# Designing an antibody against a Hyphomicrobiales toxin

The target is a toxin from the bacterial order Hyphomicrobiales, or possibly one domain of it. The binder is an antibody Fv with a heavy chain (HC) and a light chain (LC).

Target sequence: MASANGRLFWSPDAEEDLISAWLYGASEWSPIVADEHLHLLWRTARRLLDHSELGKARDELAPGVRSLPADPHMIFYRIENANIQIVRVLHQREDIDGIFH

Starting antibody: VH: EVQLVESGGGVVQPGRSLRLSCAASGFTISRRQMHWVRQAPGKGLEWVAVILSDGNQKYYADSVKGRFTISRDNSKSTLYLQMNNLRAEDTAVYYCARANIVVREDPPLLGTYLAYWGQGTLVTVSS VL: QSVLTQPPSVSAAPGQKVTISCSGSSSNSRGIVISWYQQLPGTAPKLLIYDNNKRPSGIPDRFSGSKSGTSATLGITGLQTGDEADYYCGTSDLRYMREVFGGGTKLTVL

In silico complex, binder last:
Amino acid sequence: MASANGRLFWSPDAEEDLISAWLYGASEWSPIVADEHLHLLWRTARRLLDHSELGKARDELAPGVRSLPADPHMIFYRIENANIQIVRVLHQREDIDGIFH
Amino acid sequence: EVQLVESGGGVVQPGRSLRLSCAASGFTISRRQMHWVRQAPGKGLEWVAVILSDGNQKYYADSVKGRFTISRDNSKSTLYLQMNNLRAEDTAVYYCARANIVVREDPPLLGTYLAYWGQGTLVTVSS
Amino acid sequence: QSVLTQPPSVSAAPGQKVTISCSGSSSNSRGIVISWYQQLPGTAPKLLIYDNNKRPSGIPDRFSGSKSGTSATLGITGLQTGDEADYYCGTSDLRYMREVFGGGTKLTVL
Repeated sequence: MASANGRLFWSPDAEEDLISAWLYGASEWSPIVADEHLHLLWRTARRLLDHSELGKARDELAPGVRSLPADPHMIFYRIENANIQIVRVLHQREDIDGIFH
Repeated sequence: EVQLVESGGGVVQPGRSLRLSCAASGFTISRRQMHWVRQAPGKGLEWVAVILSDGNQKYYADSVKGRFTISRDNSKSTLYLQMNNLRAEDTAVYYCARANIVVREDPPLLGTYLAYWGQGTLVTVSS
Repeated sequence: QSVLTQPPSVSAAPGQKVTISCSGSSSNSRGIVISWYQQLPGTAPKLLIYDNNKRPSGIPDRFSGSKSGTSATLGITGLQTGDEADYYCGTSDLRYMREVFGGGTKLTVL
């Protein structure tokens, strides 16, 4: 049932980004740390269901995009009605402009 | 809509090389992880290789490591498998496949599955 | 390392129900998701079930999946002669970035 509360959706690109983020954490530290960071990403994204405008507006990247840090990554999302659409999850050192364009 | 078409199979002698191609359409190949899976005659499925969406991270089955190389050409929307130093046990139908991701939130879990498959191309390694 | 074990064959009459099991090793039980693939004679494998129990578009609901612990089951009801195929379970192992398949199960419709 669609609730009065919005839902969190991950785009296919964001799903691939999660794989990359996990592998980065596992290679730089350990699988345990990578799992902990994955939990941080999930908790950070879920906060947007209650506080959808918590992230910084980033219309220069694409219309309606906002960003929210989850170090060392950034969560990029859009608000669509009551729903949160996660567009990308990118490492802070990536060429964010090149990826969006 | 998504289509994968393998080519480049054939009969080759042991020790020789062969390059397989997989033409992809209906999606952006540079944004998805792509796999090769093979099936020897009368046998089950054997995973061979993966190239991740970044195009740099590549992983191989132990049976082919050091001999096979997965790659892609984004401008041609084509996945490749370079097979060097072929052996009789490499005889198989080779499939390319595109993976999709399973994302679960509580507890967090990532998994993959092979959502789209090509028709396969036969490689026969014989004297 | 993940290992998936399937029976080599199963059979049942048209119209009946059959189940195909897929058992994993205990070393790979954490967070495993199972997929199922159908391979009709002379054709490529096709995704049948993903994420343990979900059907992609175009797969009829007489195909079902379930998972309990390290065991997964594919169920097929209303068997048709066209269901004669090999069925493979599969899982991914993120730590080693590879896919693992069971040995396959040949379904015969008698």

The site is mostly helical. It combines nonpolar residues such as Leu18, Ile19, Leu38 and Trp42 with charged ones such as Asp13, Glu16 and Arg46. Antibody residues always carry HC or LC and are numbered sequentially along each chain; unlabelled residues are the target's.

All structures here are modelled, and each outcome is inferred from the predicted interface rather than measured. Every round is compared with the current lead, initially the starting antibody.

## Round 1

The substitutions are HC Q57S + R104N. HC Gln57 in CDR-H2 grazes Leu23, and HC Arg104 in CDR-H3 grazes Trp42.

Computed binding is essentially unchanged, so the lead stands. The serine has no steady contact, while the asparagine still brushes Trp42. Both original side chains probably contribute little.

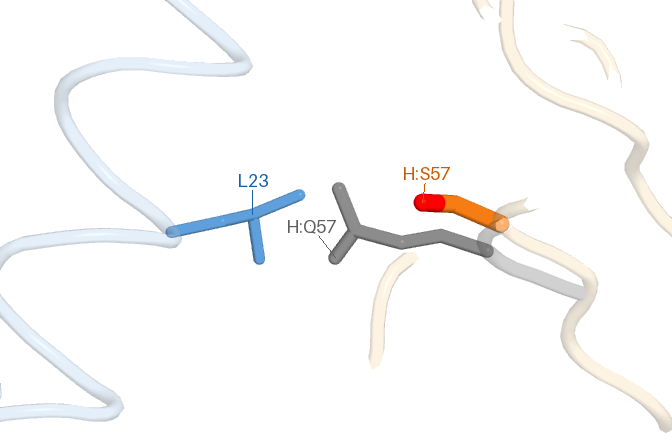
HC Q57S near Leu23, with the old side chain gray, the new one orange and target residues blue. Throughout, dashed lines are the polar contacts of just the one model drawn; the text goes by what most predictions agree on, which may be fewer bonds.

## Round 2

HC E105Q + L110F alters CDR-H3. HC Glu105 has packing and a backbone hydrogen bond with Trp42, plus a salt bridge to Arg46. HC Leu110 rests against Leu18, Ile19 and Leu38.

Predicted affinity is much lower, and the pair is dropped. Glutamine keeps the hydrogen bond but, being neutral, loses the salt bridge. Phenylalanine packs only against Leu38, and HC Arg32 loses Pro12 and Asp13. Lost charge, a poorly fitting ring or both could be responsible.

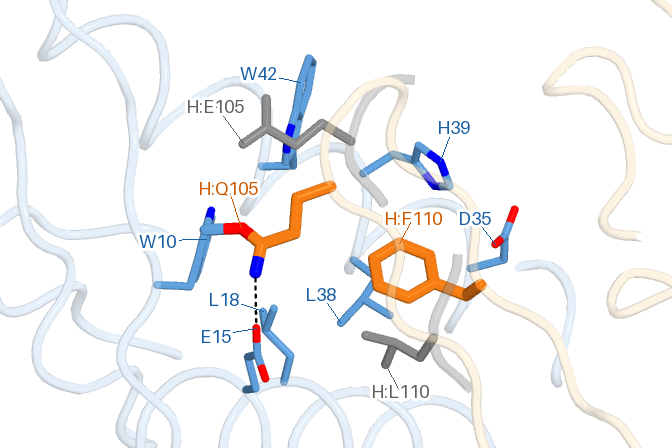
HC E105Q + L110F with Trp10, Leu18, Leu38 and Trp42.

## Round 3

Next comes HC R32H + I101L. HC Arg32 in CDR-H1 touches Pro12 and forms a salt bridge with Asp13. HC Ile101 in CDR-H3 lies against Glu15, Glu16 and Ile19.

The pair is predicted to destabilize the complex severely and is discarded. No reliable binding arrangement emerges, so new contacts cannot be read. Histidine's shorter reach and weaker charge may matter, as may leucine's different branching.

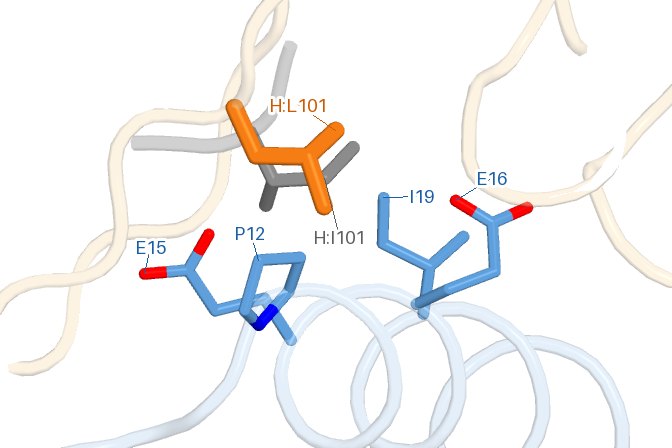
HC I101L with Pro12, Glu15, Glu16 and Ile19.

## Round 4

In HC Q33T + Q57L, the CDR-H1 residue HC Gln33 starts out packed against Glu16, while HC Gln57 skims Leu23.

Computed binding goes up, making this the current lead. Threonine hydrogen bonds to Glu16, with backbone also involved, whereas leucine still only skims Leu23. A short hydroxyl side chain suits a nearby carboxylate and is the likelier explanation, though it is not tested alone.

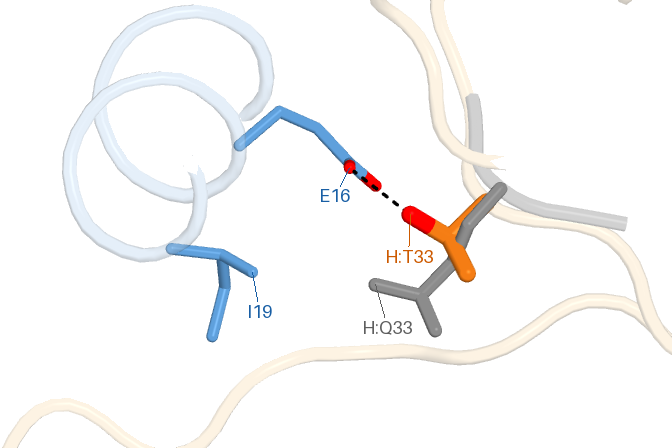
HC Q33T beside Glu16 and Ile19.

## Round 5

This round tries HC E105D + LC R30E. In the current lead, HC Glu105 touches Trp42 and has a backbone hydrogen bond with Arg46. LC Arg30 in CDR-L1 hydrogen bonds to His39.

Predicted affinity hardly moves, and neither substitution is kept. Aspartate retains Trp42 and forms a salt bridge with Arg46, while LC Glu30 has no stable contact. The effects may be small or may cancel.

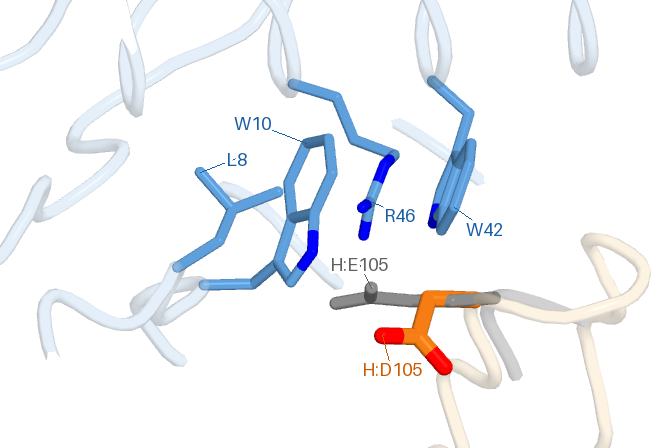
HC E105D with Trp10, Trp42 and Arg46.

## Round 6

HC E105D + LC R95E shortens the same acid by Trp42 and Arg46 and reverses the charge of LC Arg95, which touches Pro31 from CDR-L3.

The complex is predicted to be about as stable, leaving the lead in place. Aspartate again pairs with Arg46, and LC Glu95 packs against Trp22 and Pro31. Either charge seems acceptable beside these uncharged rings.

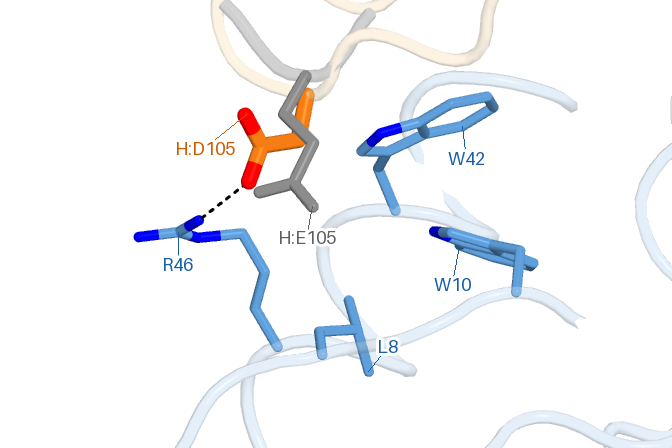
HC E105D near Trp42 and Arg46.

## Round 7

HC P108Y + L110V changes CDR-H3, where HC Pro108 meets His39 and Trp42, and HC Leu110 covers Leu18, Ile19 and Leu38.

Computed binding goes down sharply, and the variant is set aside. The model cannot place the antibody with confidence. Replacing proline may disturb the loop's shape, and valine may be too short for the nonpolar patch.

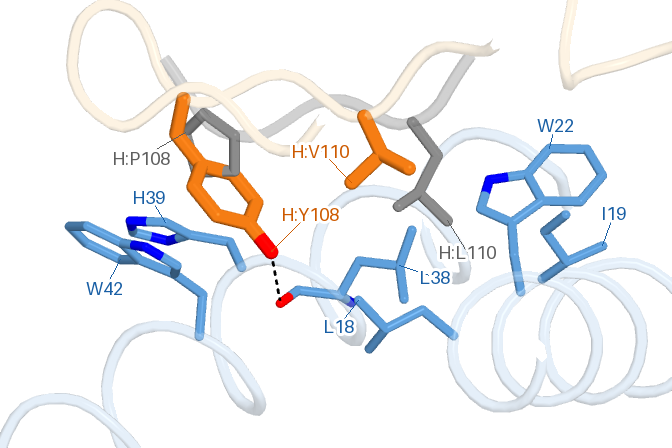
HC P108Y + L110V with Leu18, Ile19, Leu38, His39 and Trp42.

## Round 8

The pair is HC D106E + LC R95E. HC Asp106 in CDR-H3 has a marginal contact with Arg46, and LC Arg95 touches Pro31.

With predicted affinity much the same, the lead stays. HC Glu106 finds no lasting partner, while LC Glu95 again meets Trp22 and Pro31. Both positions appear tolerant of these changes.

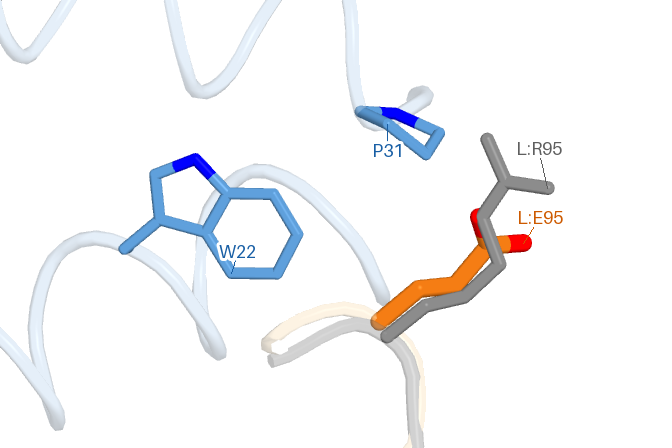
LC R95E beside Trp22 and Pro31.

## Round 9

HC R32Y + Y59A replaces the arginine at Pro12 and Asp13, along with a CDR-H2 tyrosine that brushes Leu23.

Predicted affinity is lower, so neither is retained. HC Tyr32 keeps Pro12 but cannot form the salt bridge, and HC Ala59 has no steady contact. The missing charge is a plausible cause, consistent with round 3.

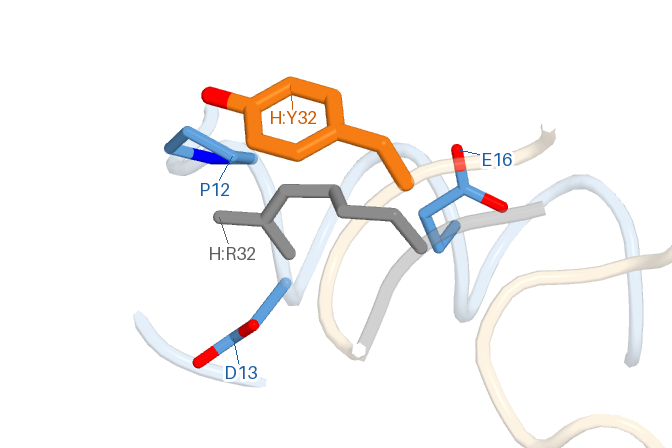
HC R32Y with Pro12, Asp13 and Glu16.

## Round 10

In HC G111A + LC R95E, the CDR-H3 glycine has no regular target contact, and LC Arg95 rests on Pro31.

The pair is predicted to stabilize the complex and becomes the current lead. Alanine makes no steady contact either, and glutamate keeps Pro31. Nearby, HC Pro108 gains Leu38 and HC Leu110 gains Trp22. Alanine may steady the loop by restricting its backbone. LC R95E brought no gain in earlier pairings, which points toward HC G111A without isolating it.

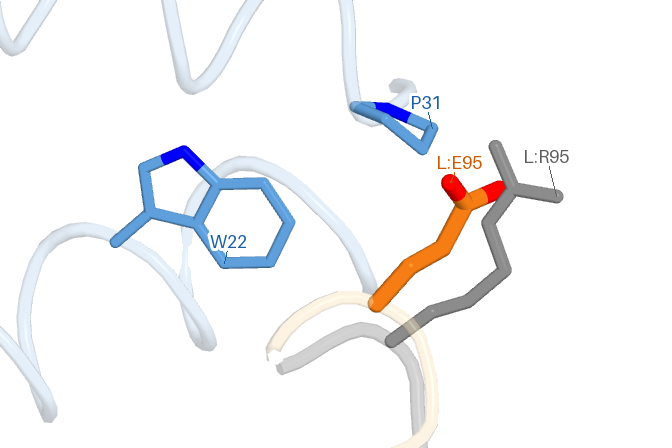
LC R95E near Trp22 and Pro31.

## Round 11

HC I101P + E105D replaces the isoleucine against Glu15, Glu16 and Ile19, and the glutamate that now packs against Trp42 and Arg46 and pairs with the latter's charge.

Computed binding falls steeply; the lead is unchanged. Proline keeps isoleucine's partners, but aspartate retains only Trp42, and HC Val103 loses Trp10. Because HC E105D was tolerated earlier, proline's backbone constraint is the stronger suspect.

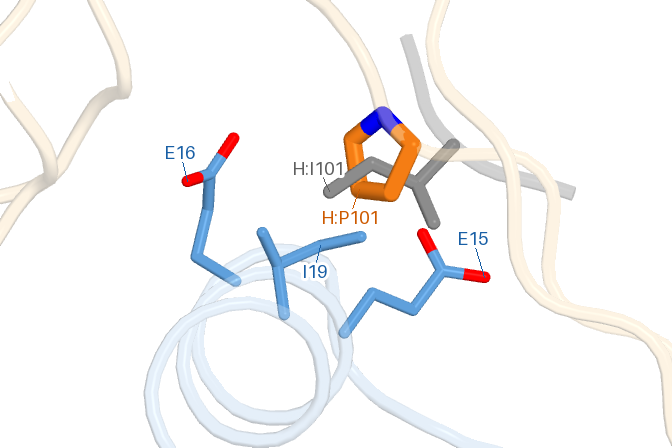
HC I101P with Glu15, Glu16 and Ile19.

## Round 12

HC S30G + I101P combines that isoleucine substitution with one at a CDR-H1 serine lacking steady contacts.

Predicted affinity is far lower, and the pair is dropped. Glycine adds no contact, and proline loses Glu16. Further along, HC Val103 leaves Trp10 and HC Arg104 loses a backbone hydrogen bond with Trp42, suggesting that proline shifts CDR-H3.

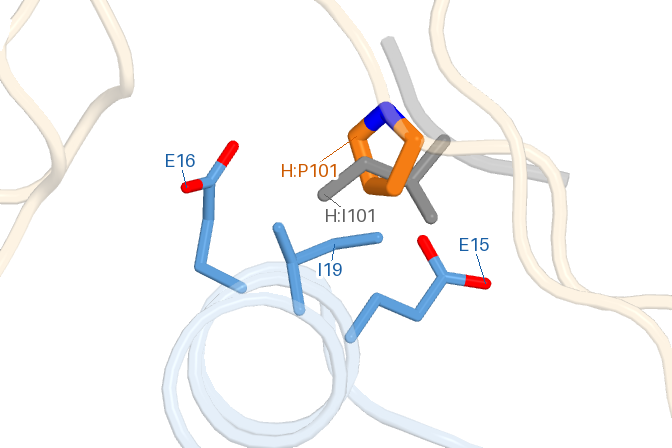
HC I101P against Glu15, Glu16 and Ile19.

## Round 13

HC I101P + D106E again changes the isoleucine at Glu15, Glu16 and Ile19, alongside an aspartate now without a steady partner.

This is predicted to destabilize the complex and is not kept. Proline misses Glu16, the new glutamate stays unengaged, and HC Glu105 stops packing against Arg46. Proline is common to these three declines, although the contacts do not explain why this one is milder.

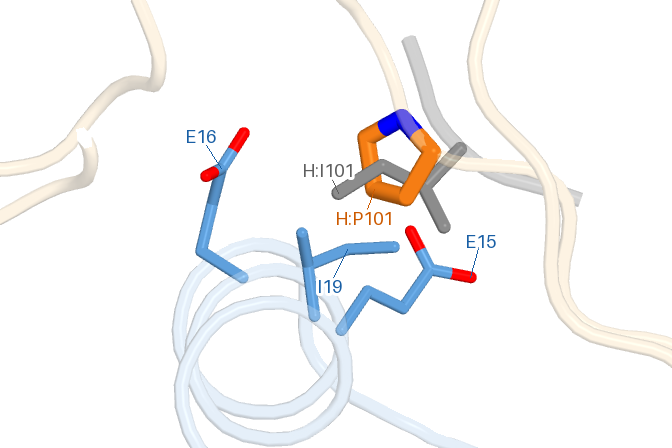
HC I101P beside Glu15, Glu16 and Ile19.

## Round 14

In HC L110V + LC L94F, HC Leu110 begins among Leu18, Ile19, Trp22 and Leu38, and LC Leu94 in CDR-L3 touches Trp22.

Computed binding goes down a long way, so the lead holds. Valine reaches only Leu18 and Leu38, while phenylalanine contacts Ile19 and Trp22. Together with rounds 2 and 7, this suggests that leucine's size and shape fit the patch, though it is never replaced alone.

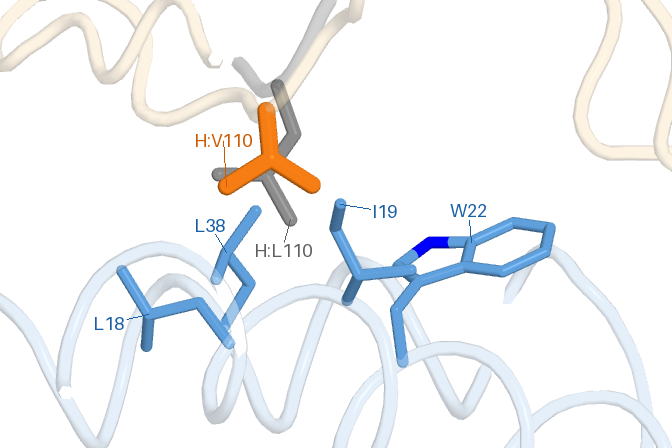
HC L110V with Leu18, Ile19, Trp22 and Leu38.

## Round 15

HC R32H + T33H replaces the arginine paired with Asp13 and the threonine hydrogen bonded to Glu16.

Predicted affinity drops drastically, and both are discarded. The antibody's position is too uncertain to assign contacts. Adjacent histidines probably reproduce neither the arginine's charge nor the threonine's compact geometry.

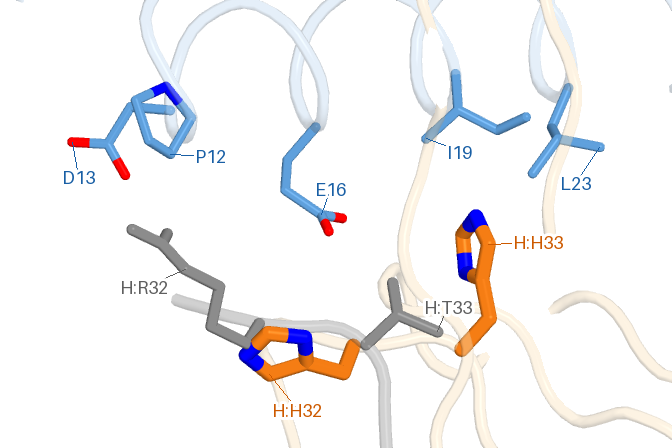
HC R32H + T33H with Pro12, Asp13 and Glu16.

## Round 16

HC E105D + D106E swaps neighbouring acids. HC Glu105 packs against Trp42 and Arg46 and forms a salt bridge with Arg46; HC Asp106 has no steady contact.

Predicted affinity is higher, and the pair is kept. HC Asp105 preserves the salt bridge, and HC Glu106 remains unengaged. HC Leu109 now packs against Leu38, His39 and Trp42, while HC Val103 loses Glu15 and Trp42, and HC Pro108 loses Leu38. Neither substitution helped in other pairings, so the gain may reflect a joint rearrangement of the loop.

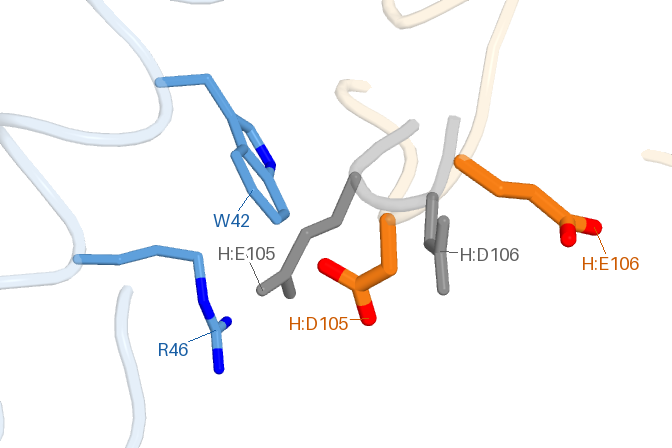
HC E105D + D106E near Trp42 and Arg46.

## The resulting design

The best design comes from round 16 and carries HC Q33T + Q57L + E105D + D106E + G111A + LC R95E. Its modelled interface is confident, and its predicted affinity is far higher than at the start.

Final antibody: VH: EVQLVESGGGVVQPGRSLRLSCAASGFTISRRTMHWVRQAPGKGLEWVAVILSDGNLKYYADSVKGRFTISRDNSKSTLYLQMNNLRAEDTAVYYCARANIVVRDEPPLLATYLAYWGQGTLVTVSS VL: QSVLTQPPSVSAAPGQKVTISCSGSSSNSRGIVISWYQQLPGTAPKLLIYDNNKRPSGIPDRFSGSKSGTSATLGITGLQTGDEADYYCGTSDLEYMREVFGGGTKLTVL

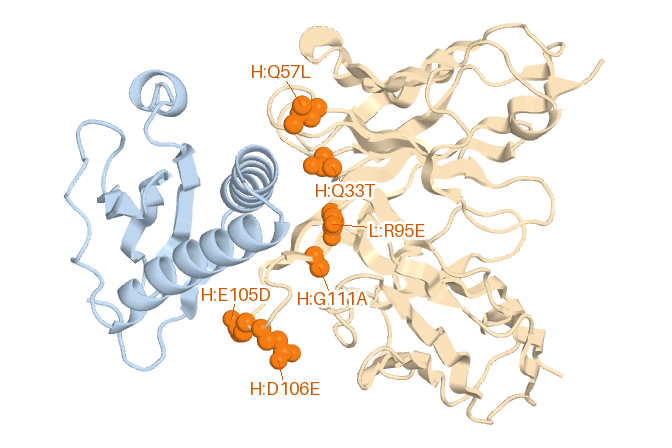
The final complex, with the target pale blue, the antibody pale orange and substituted side chains as orange spheres.

## What this target wants

The predictions favor aliphatic CDR-H3 side chains over the nonpolar surface: HC Ile101 at Ile19 and its neighbouring glutamates, HC Val103 at Trp10 and Leu18, HC Leu109 at Leu38, His39 and Trp42, and HC Leu110 at Leu18, Ile19 and Leu38. Around these, they favor polar partners: HC Arg31 and HC Arg32 for Asp13, a small hydrogen-bonding residue such as HC Thr33 for Glu16, and an acid at HC 105 for Arg46. HC 57 and LC 95 appear more permissive.

Since substitutions always come in pairs, individual warnings remain inferences. The predictions disfavor proline at HC 101, valine or phenylalanine at HC 110, and histidine or tyrosine at HC 32, and give reason for caution in replacing HC Pro108.